# Substitutions in a minibinder against signal recognition particle 19 kDa protein

The target was the signal recognition particle 19 kDa protein of a Candidatus Bathyarchaeota archaeon. All structures and binding outcomes described here were computed, and none was measured in an experiment.

Target sequence: MRKPGRAVVWPANIDAKKTRGKGRKISIGSAVEAPRLEEVVEAAARLGLSPIPVPHSALPREWWNKTGYVIIERKGKGKIQVLRELASEVAKARKTKS

Starting design: MLSFREWERRNLRLAGEMNRAIEAVVEEYSEATRRRALEVIRRILELIELPVRVSPGERRRYEMMVMATRENAKPVLYTIRLDEAMQ

Here is the predicted structure of the unmutated complex.
């Protein structure tokens, strides 16, 4: 039986202001500062990843900071590649705002 | 009776196990991954009911961690139920 091509993405996974011990999974140079769950959900939608947000969860080392997470479809990509694309898409969206 | 330092260490370890269990339920859905996630929830909730030796300087952090642990269990249960509906 094939596994679903889904993944869990925490905003901290792409957050330049987090250490890897606090959840960042891509390089700081690829990450964005303090991404909001809404930004990650919108980025996933633009990339066609069918996002399902799950608010009010926290990573272990920041149990007081409830950022939520989003479930996405990886569309055949590895999780780290998807994280890089999400960070890039968030950065693009931020640049188009006046 | 646990010291706050030992209780905090156990709480963070179980919270890490819970996050991995969430990921396993979502990424490799099965009865076994659901059962494991529910078991980790049970262990975390049992931990926060144990008597803990907490100094006045630790009281606020302890209370915040207990509250966060209870609140984090809710999204996990929602995620398990969401996966069931998708089956």
């Amino acid at each position: 039986m094939r596994k679903p091509g889904r993944a869990v993405v925490w905003p901290a996974n792409i957050d330049a202001k987090k250490t890897r011990g606090k959840g960042r999974k891509i390089s700081i140079g690829s990450a964005v500062e303090a991404p909001r769950l809404e930004e990650v959900v919108e980025a996933a939608a633009r990339l066609g990843l069918s996002p399902i947000p799950v608010p009010h969860s926290a990573l272990p080392r920041e149990w007081w900071n409830k950022t939520g997470y989003v479930i996405i479809e990886r569309k055949g990509k590895g999780k780290i590649q998807v994280l890089r694309e999400l960070a890039s898409e968030v950065a693009k969206a931020r640049k188009t705002k006046s | 009776m646990l010291s706050f330092r030992e209780w905090e260490r156990r709480n963070l370890r179980l919270a890490g196990e819970m996050n991995r269990a969430i990921e396993a339920v979502v990424e490799e859905y099965s009865e076994a991954t659901r059962r494991r996630a529910l078991e980790v929830i049970r262990r975390i909730l049992e931990l926060i009911e144990l008597p803990v030796r907490v100094s006045p300087g630790e009281r606020r952090r302890y209370e915040m961690m207990v509250m966060a642990t209870r609140e984090n269990a809710k999204p996990v249960l929602y995620t398990i139920r969401l996966d069931e509906a998708m089956q």

The starting design, an 87-residue minibinder, met the target with its first and third helices. On helix 1, Ala15 and Asn19 lay against target Pro60, Asn19 also touched target Trp10, and Ile22 met target Tyr69. Binder Val26 rested on the target strand residues Arg6, Ala7, Val8 and Ile71. Binder Glu23 and Glu27 also reached Val8, and Glu27 formed a salt bridge with target Lys79.

On helix 3, Arg61, Met64, Met65 and Ala68 gathered around target Trp63. Binder Asn72 and Thr79 hydrogen-bonded to the target's Ala58 backbone and Tyr69, respectively, while binder Pro75 and Tyr78 touched target Ser57 and Val54. Binder Asp83 and Met86 both met target Arg6.

Trial 1. M64W was a predicted loss for binding. Binder Met64 had lain against target Trp63, and with tryptophan in its place the binder could not be positioned reliably. A rigid double ring may have fitted poorly where a flexible chain could adapt. The starting design was retained.

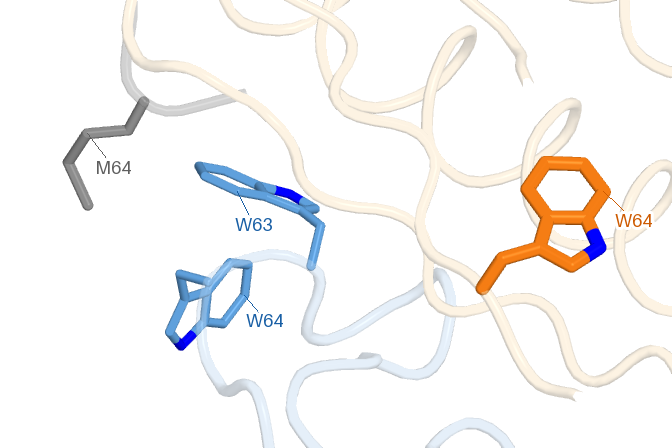
M64W is overlaid on the earlier pose near target Trp63 and Trp64, with the old side chain gray, the new one orange and target residues blue. Each close-up shows one of several predicted models, with close polar atoms joined by dashes; the text counts only contacts that most of the models share.

Trial 2. As a result of I44T, predicted affinity was gained. Position 44 lay on binder helix 2, and neither isoleucine nor threonine made steady contact with the target, so the contacts did not explain the gain. Thr44 was carried forward.

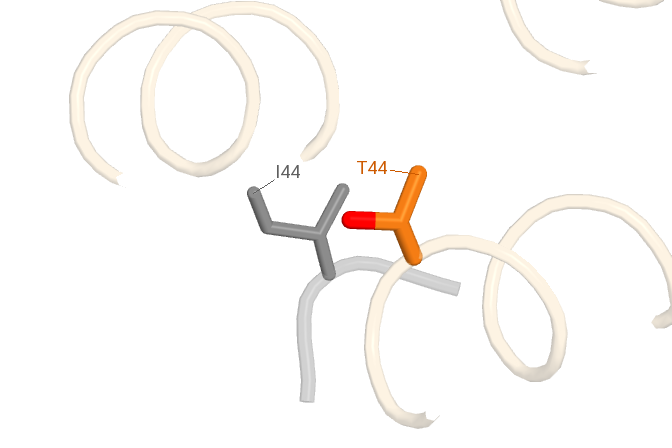
I44T is shown with no target residue close enough to draw.

Trial 3. When T44A was introduced, modelled binding weakened sharply. Thr44 had no lasting target contact, yet the alanine variant had no dependable pose. The small side chain may have supported the binder's own fold less well than either branched one. Thr44 stayed.

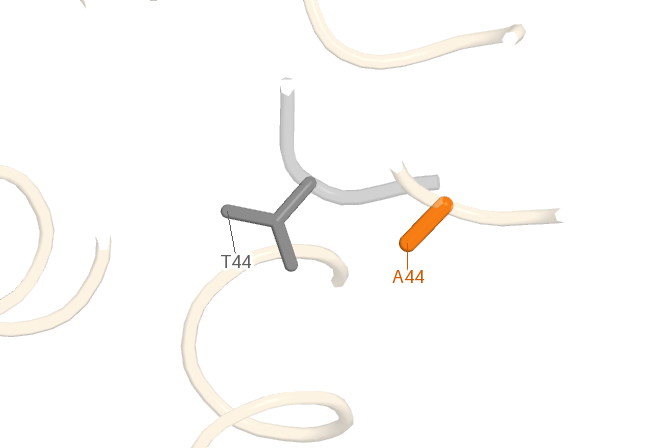
T44A is overlaid on the earlier pose, with no target residue in drawing range.

Trial 4. When the binder took on A15W/D83S, its predicted engagement with the target was greatly enhanced. In the best design so far, Ala15 had touched target Trp64, whereas Trp15 lay against Ala58 and Pro60 in a target loop. Binder position 83 had no steady contact just before or after the change, and binder Tyr29 lost contact with target Lys3. A broad ring covering the loop was the likelier cause, although neither substitution was tested alone. Both were kept.

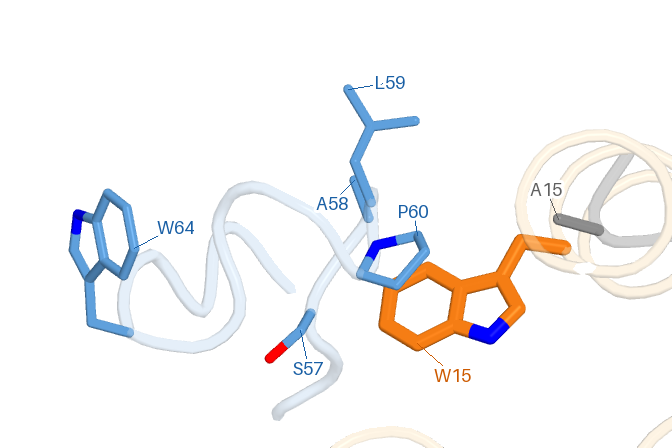
A15W is shown with target Ser57, Ala58, Leu59, Pro60 and Trp64.

Trial 5. The bottom line on N72E was improved predicted binding. By this stage, binder Asn72 only rested against target Ser57. Glu72 kept that contact and added hydrogen bonds to Ser57 and the target's Ala58 backbone, plus a salt bridge to target Lys66. The backbone of binder Ala68 also bonded to Lys66, while binder Glu27 lost its contacts with target Ala7, Val8 and Lys79. Glutamate's reach and negative charge probably suited this polar patch, and it was carried forward.

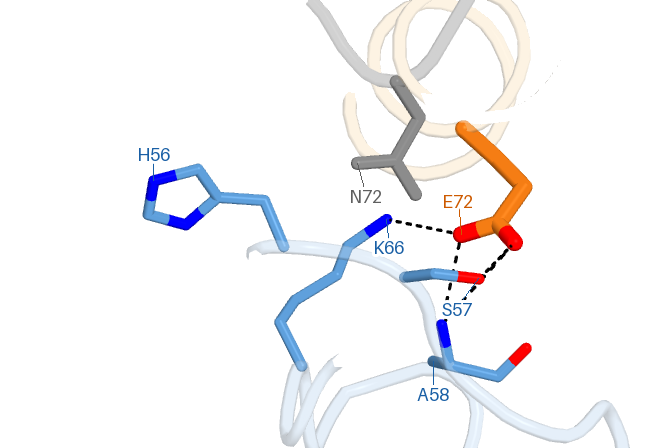
N72E is shown with target His56, Ser57, Ala58 and Lys66.

Trial 6. E71W/M86Q was a loss for computed binding. On helix 3, Glu71 had only grazed target Lys66, and Trp71 merely brushed that residue and target His56. Binder Met86 had touched target Arg6 and Ile52, whereas Gln86 added a hydrogen bond to Arg6 but left Ile52. Either a poorly buried ring or the lost nonpolar contact could have been responsible. Neither substitution was kept.

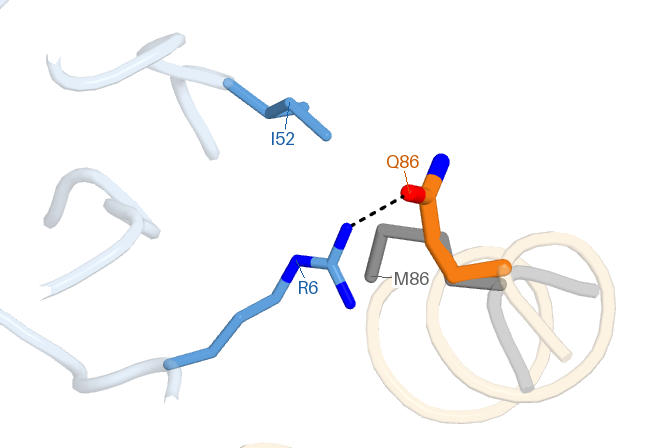
M86Q is shown with target Arg6 and Ile52.

Trial 7. As a result of W15H, predicted affinity was lost. In the best design so far, Trp15 hydrogen-bonded to the target's Ala58 backbone and lay against target Pro60 and Trp63. His15 kept only Pro60, and binder Glu72 also lost its hold on target Ser57 and Ala58. The smaller ring apparently could not span the loop, and Trp15 stayed.

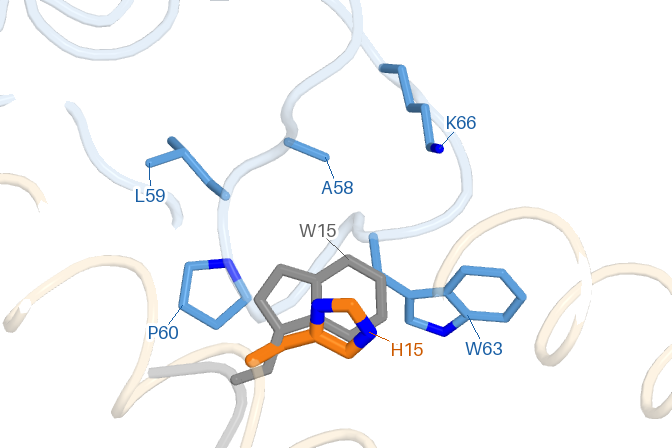
W15H is shown with target Ala58, Leu59, Pro60, Trp63 and Lys66.

Trial 8. When R61G/M86Q was introduced, predicted binding weakened greatly. Binder Arg61 had leaned on target Trp63, and binder Met86 on target Arg6 and Ile52, but the variant's placement was too uncertain to read new contacts. Glycine removed a side chain from beside Trp63 and may have loosened helix 3, though its share of the loss was not isolated. The pair was discarded.

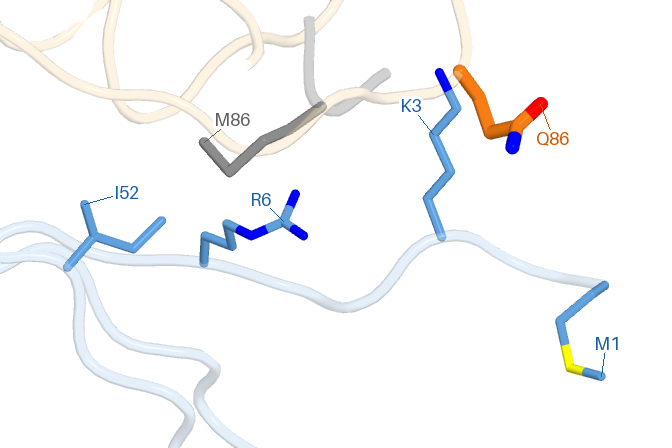
M86Q is overlaid on the earlier pose near target Met1, Lys3, Arg6 and Ile52.

Trial 9. When the binder took on E71W alone, its modelled engagement was impaired. Both side chains only skimmed target Lys66, so the contacts offered little explanation, although a weak charge attraction may have been lost. This substitution could thus have accounted for the loss in trial 6, leaving the effect of M86Q unsettled. Glu71 stayed.

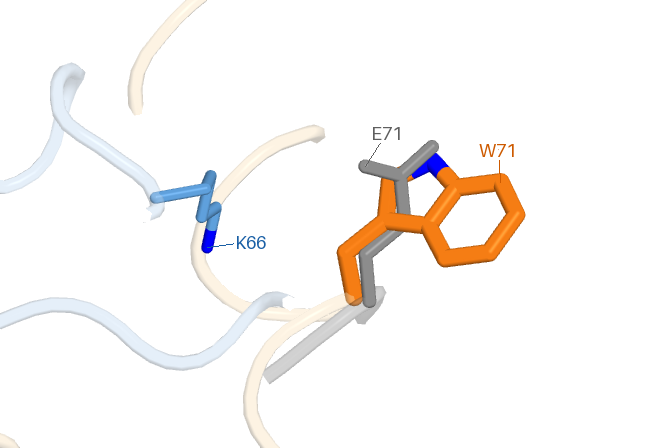
E71W is shown with target Lys66.

Trial 10. The bottom line on W15F/V26I/A68Y was much poorer predicted binding. Binder Phe15 touched target Ala58, Leu59, Pro60 and Trp63, but lacked the ring NH with which tryptophan had bonded to the Ala58 backbone. Binder Ile26 kept valine's partners, and binder Tyr68 added packing against target Trp64 and Lys66. Binder Asn19 gained target Leu59, while binder Leu12 lost target Pro60. The missing hydrogen bond or crowding by larger side chains may have outweighed the added packing. All three were dropped.

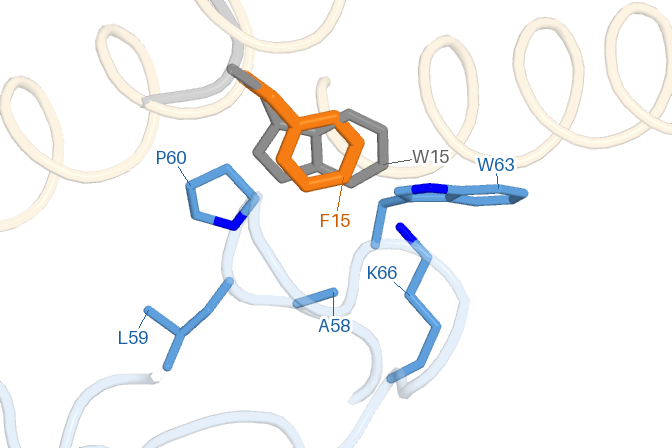
W15F is shown with target Ala58, Leu59, Pro60, Trp63 and Lys66.

Trial 11. V54A was about neutral for predicted binding. This binder loop position had no steady target contact with either side chain, consistent with the small consequence of trimming it. The binder kept Val54.

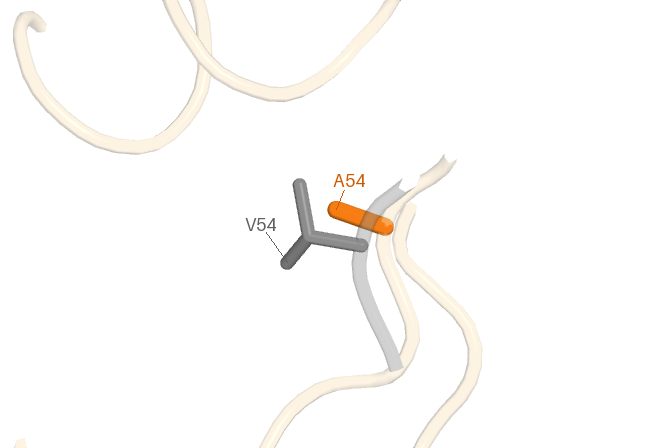
V54A is shown with no target residue near enough to draw.

Trial 12. As a result of W15K/M86K, computed affinity was lost. Binder Lys15 held none of tryptophan's contacts, and binder Lys86 put a positive charge beside target Arg6 while leaving target Ile52. The binder shifted, gaining contacts with target Trp10, Trp64 and Lys79, but its Leu12 left target Pro60 and its Met65 and Ala68 left target Trp63. Lost packing and charge repulsion were both plausible causes. The pair was not kept.

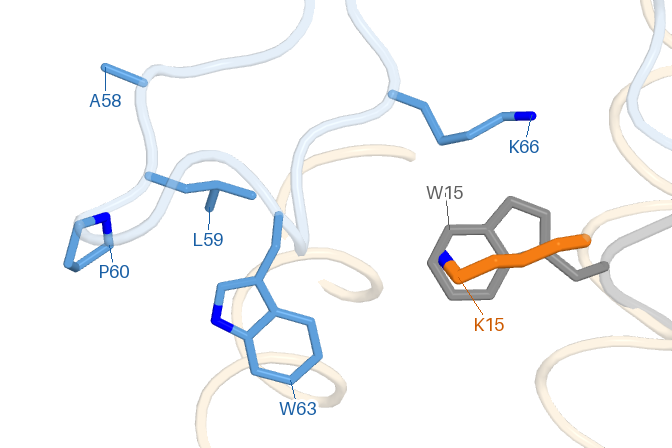
W15K is shown with target Ala58, Leu59, Pro60, Trp63 and Lys66.

Trial 13. When R61K/E72D was introduced, modelled binding weakened. Binder Lys61 still met target Trp63, binder Asp72 reproduced glutamate's contacts, and binder Glu27 even regained target Ala7 and Lys79. The contacts therefore did not explain the loss, though the shorter side chains may have made them with poorer geometry. Arg61 and Glu72 stayed.

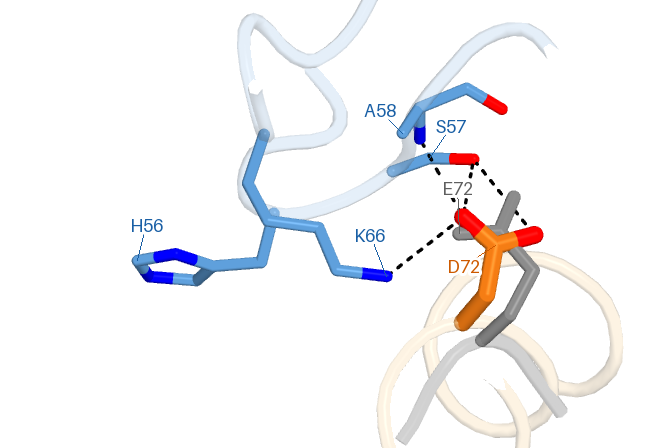
E72D is shown with target His56, Ser57, Ala58 and Lys66.

Trial 14. When the binder took on N19F/V26W, its predicted engagement was severely impaired. Binder Phe19 kept target Trp10 and added Leu59 and Pro60. Binder Trp26 kept target Val8 and Ile71 and hydrogen-bonded to Tyr69, but lost Arg6 and Ala7. Elsewhere, binder Leu12 left target Pro60, binder Arg61 left target Trp63, and binder Trp15 lost its hydrogen bond. The added bulk on helix 1 may have unseated these contacts. Both substitutions were dropped.

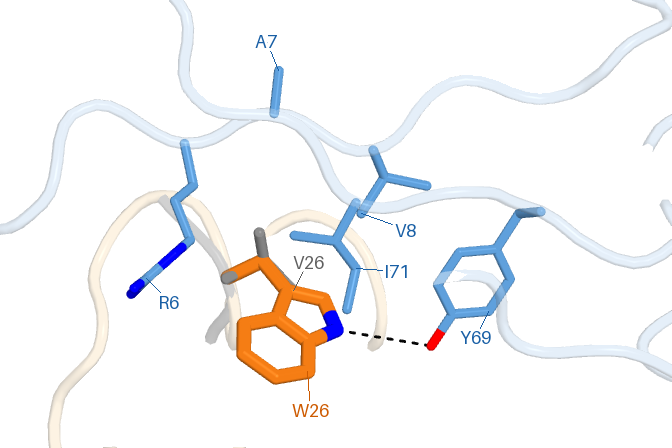
V26W is shown with target Arg6, Ala7, Val8, Tyr69 and Ile71.

Trial 15. The bottom line on W15R/N19H/E72M was poorer predicted binding. Binder His19 preserved the contact with target Trp10, but binder Arg15 and Met72 only brushed target Leu59 and His56, respectively. In a shifted pose, binder Ile22 reached Trp10 and binder Glu71 bonded to target Ser57, while binder Leu12, Arg61 and Met65 lost loop contacts. Removing both side chains that had bonded to the target's Ala58 backbone probably contributed. None of the three was kept.

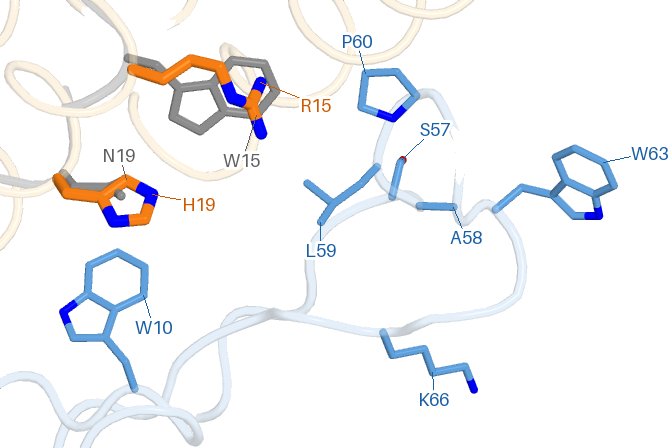
W15R and N19H are shown with target Trp10, Ser57, Ala58, Leu59, Pro60, Trp63 and Lys66.

Trial 16. Y29P/K74R/V76G was a predicted gain for binding. Position 29 lay in a binder loop and positions 74 and 76 on helix 3, all without steady target contact before or after. Binder Ile22 lost its contact with target Tyr69, which did not explain the gain. An effect on the binder's own shape was possible, but no single substitution could be credited. All three were carried forward.

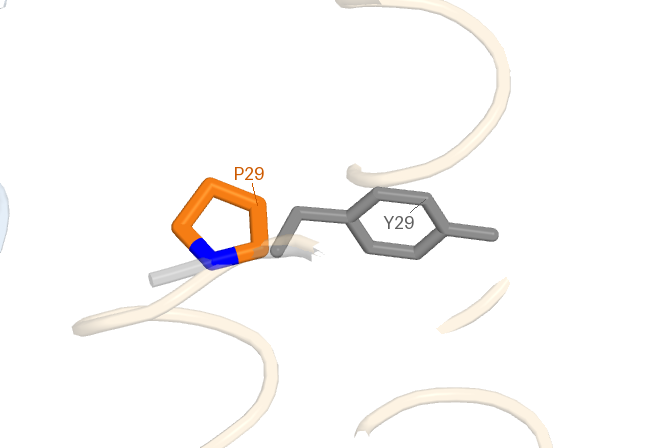
Y29P is shown with no target residue in drawing range.

Trial 17. As a result of L12Y/V26N/M65R, much predicted affinity was lost. Binder Leu12 had touched target Pro60 and Trp63, binder Val26 the target strands, and binder Met65 target Trp63. The variant could not be placed with confidence. Making three nonpolar contact residues more polar probably harmed the packing, though their separate effects were unknown. The variant was discarded.

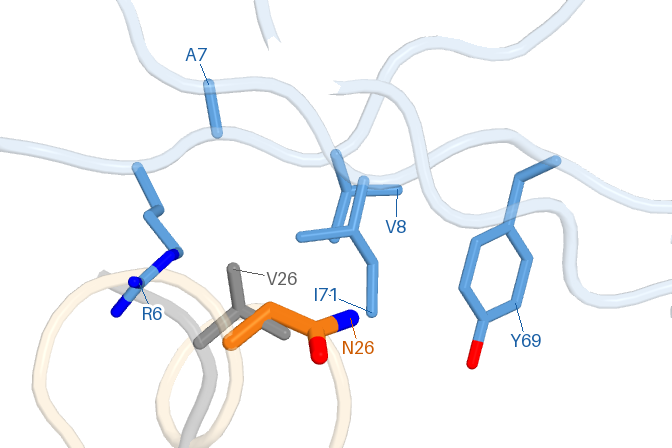
V26N is overlaid on the earlier pose near target Arg6, Ala7, Val8, Tyr69 and Ile71.

The best design overall came from trial 16 and carried A15W/Y29P/I44T/N72E/K74R/V76G/D83S. It was predicted to bind far better than the starting design, and its interface was modelled with confidence.

Final design: MLSFREWERRNLRLWGEMNRAIEAVVEEPSEATRRRALEVIRRTLELIELPVRVSPGERRRYEMMVMATREEARPGLYTIRLSEAMQ

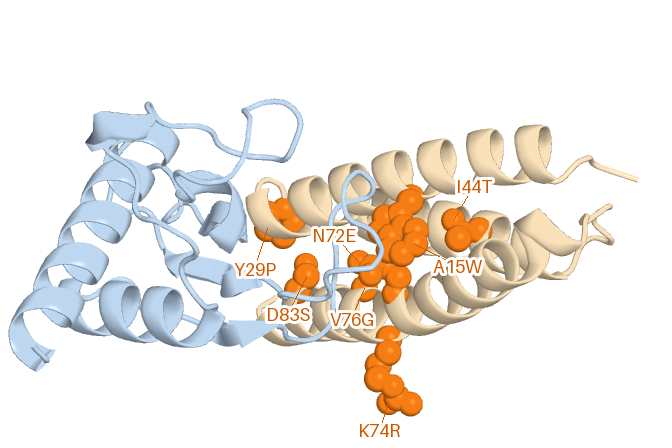
The final complex is shown with the target pale blue, the binder pale orange and the side chains that differ from the start as orange spheres.

The predictions favored a binder that held the target loop from Ser57 to Lys66 with both packing and hydrogen bonds. At binder position 15, that meant tryptophan, which covered target Pro60 and Trp63 while bonding to the Ala58 backbone. At position 72, it meant glutamate, which reached target Ser57, Ala58 and Lys66. Target Trp63 was best served by the binder's nonpolar Leu12, Met64 and Met65, long Arg61 and small Ala68. Against the target strands, the favored design kept a compact Val26 and a flexible Met86, supported by the untested Glu23, Tyr78 and Thr79. Away from the interface, the predictions preferred Thr44 and, as a group, Pro29, Arg74 and Gly76.

The predictions disfavored replacing binder Trp15, placing tryptophan at 64 or 71, and placing alanine at 44. With less certainty, since these were tested only in combinations, they also disfavored extra bulk at 19, 26 or 68, more polar residues at 12, 26 or 65, shorter side chains at 61 or 72, and a positive charge beside target Arg6.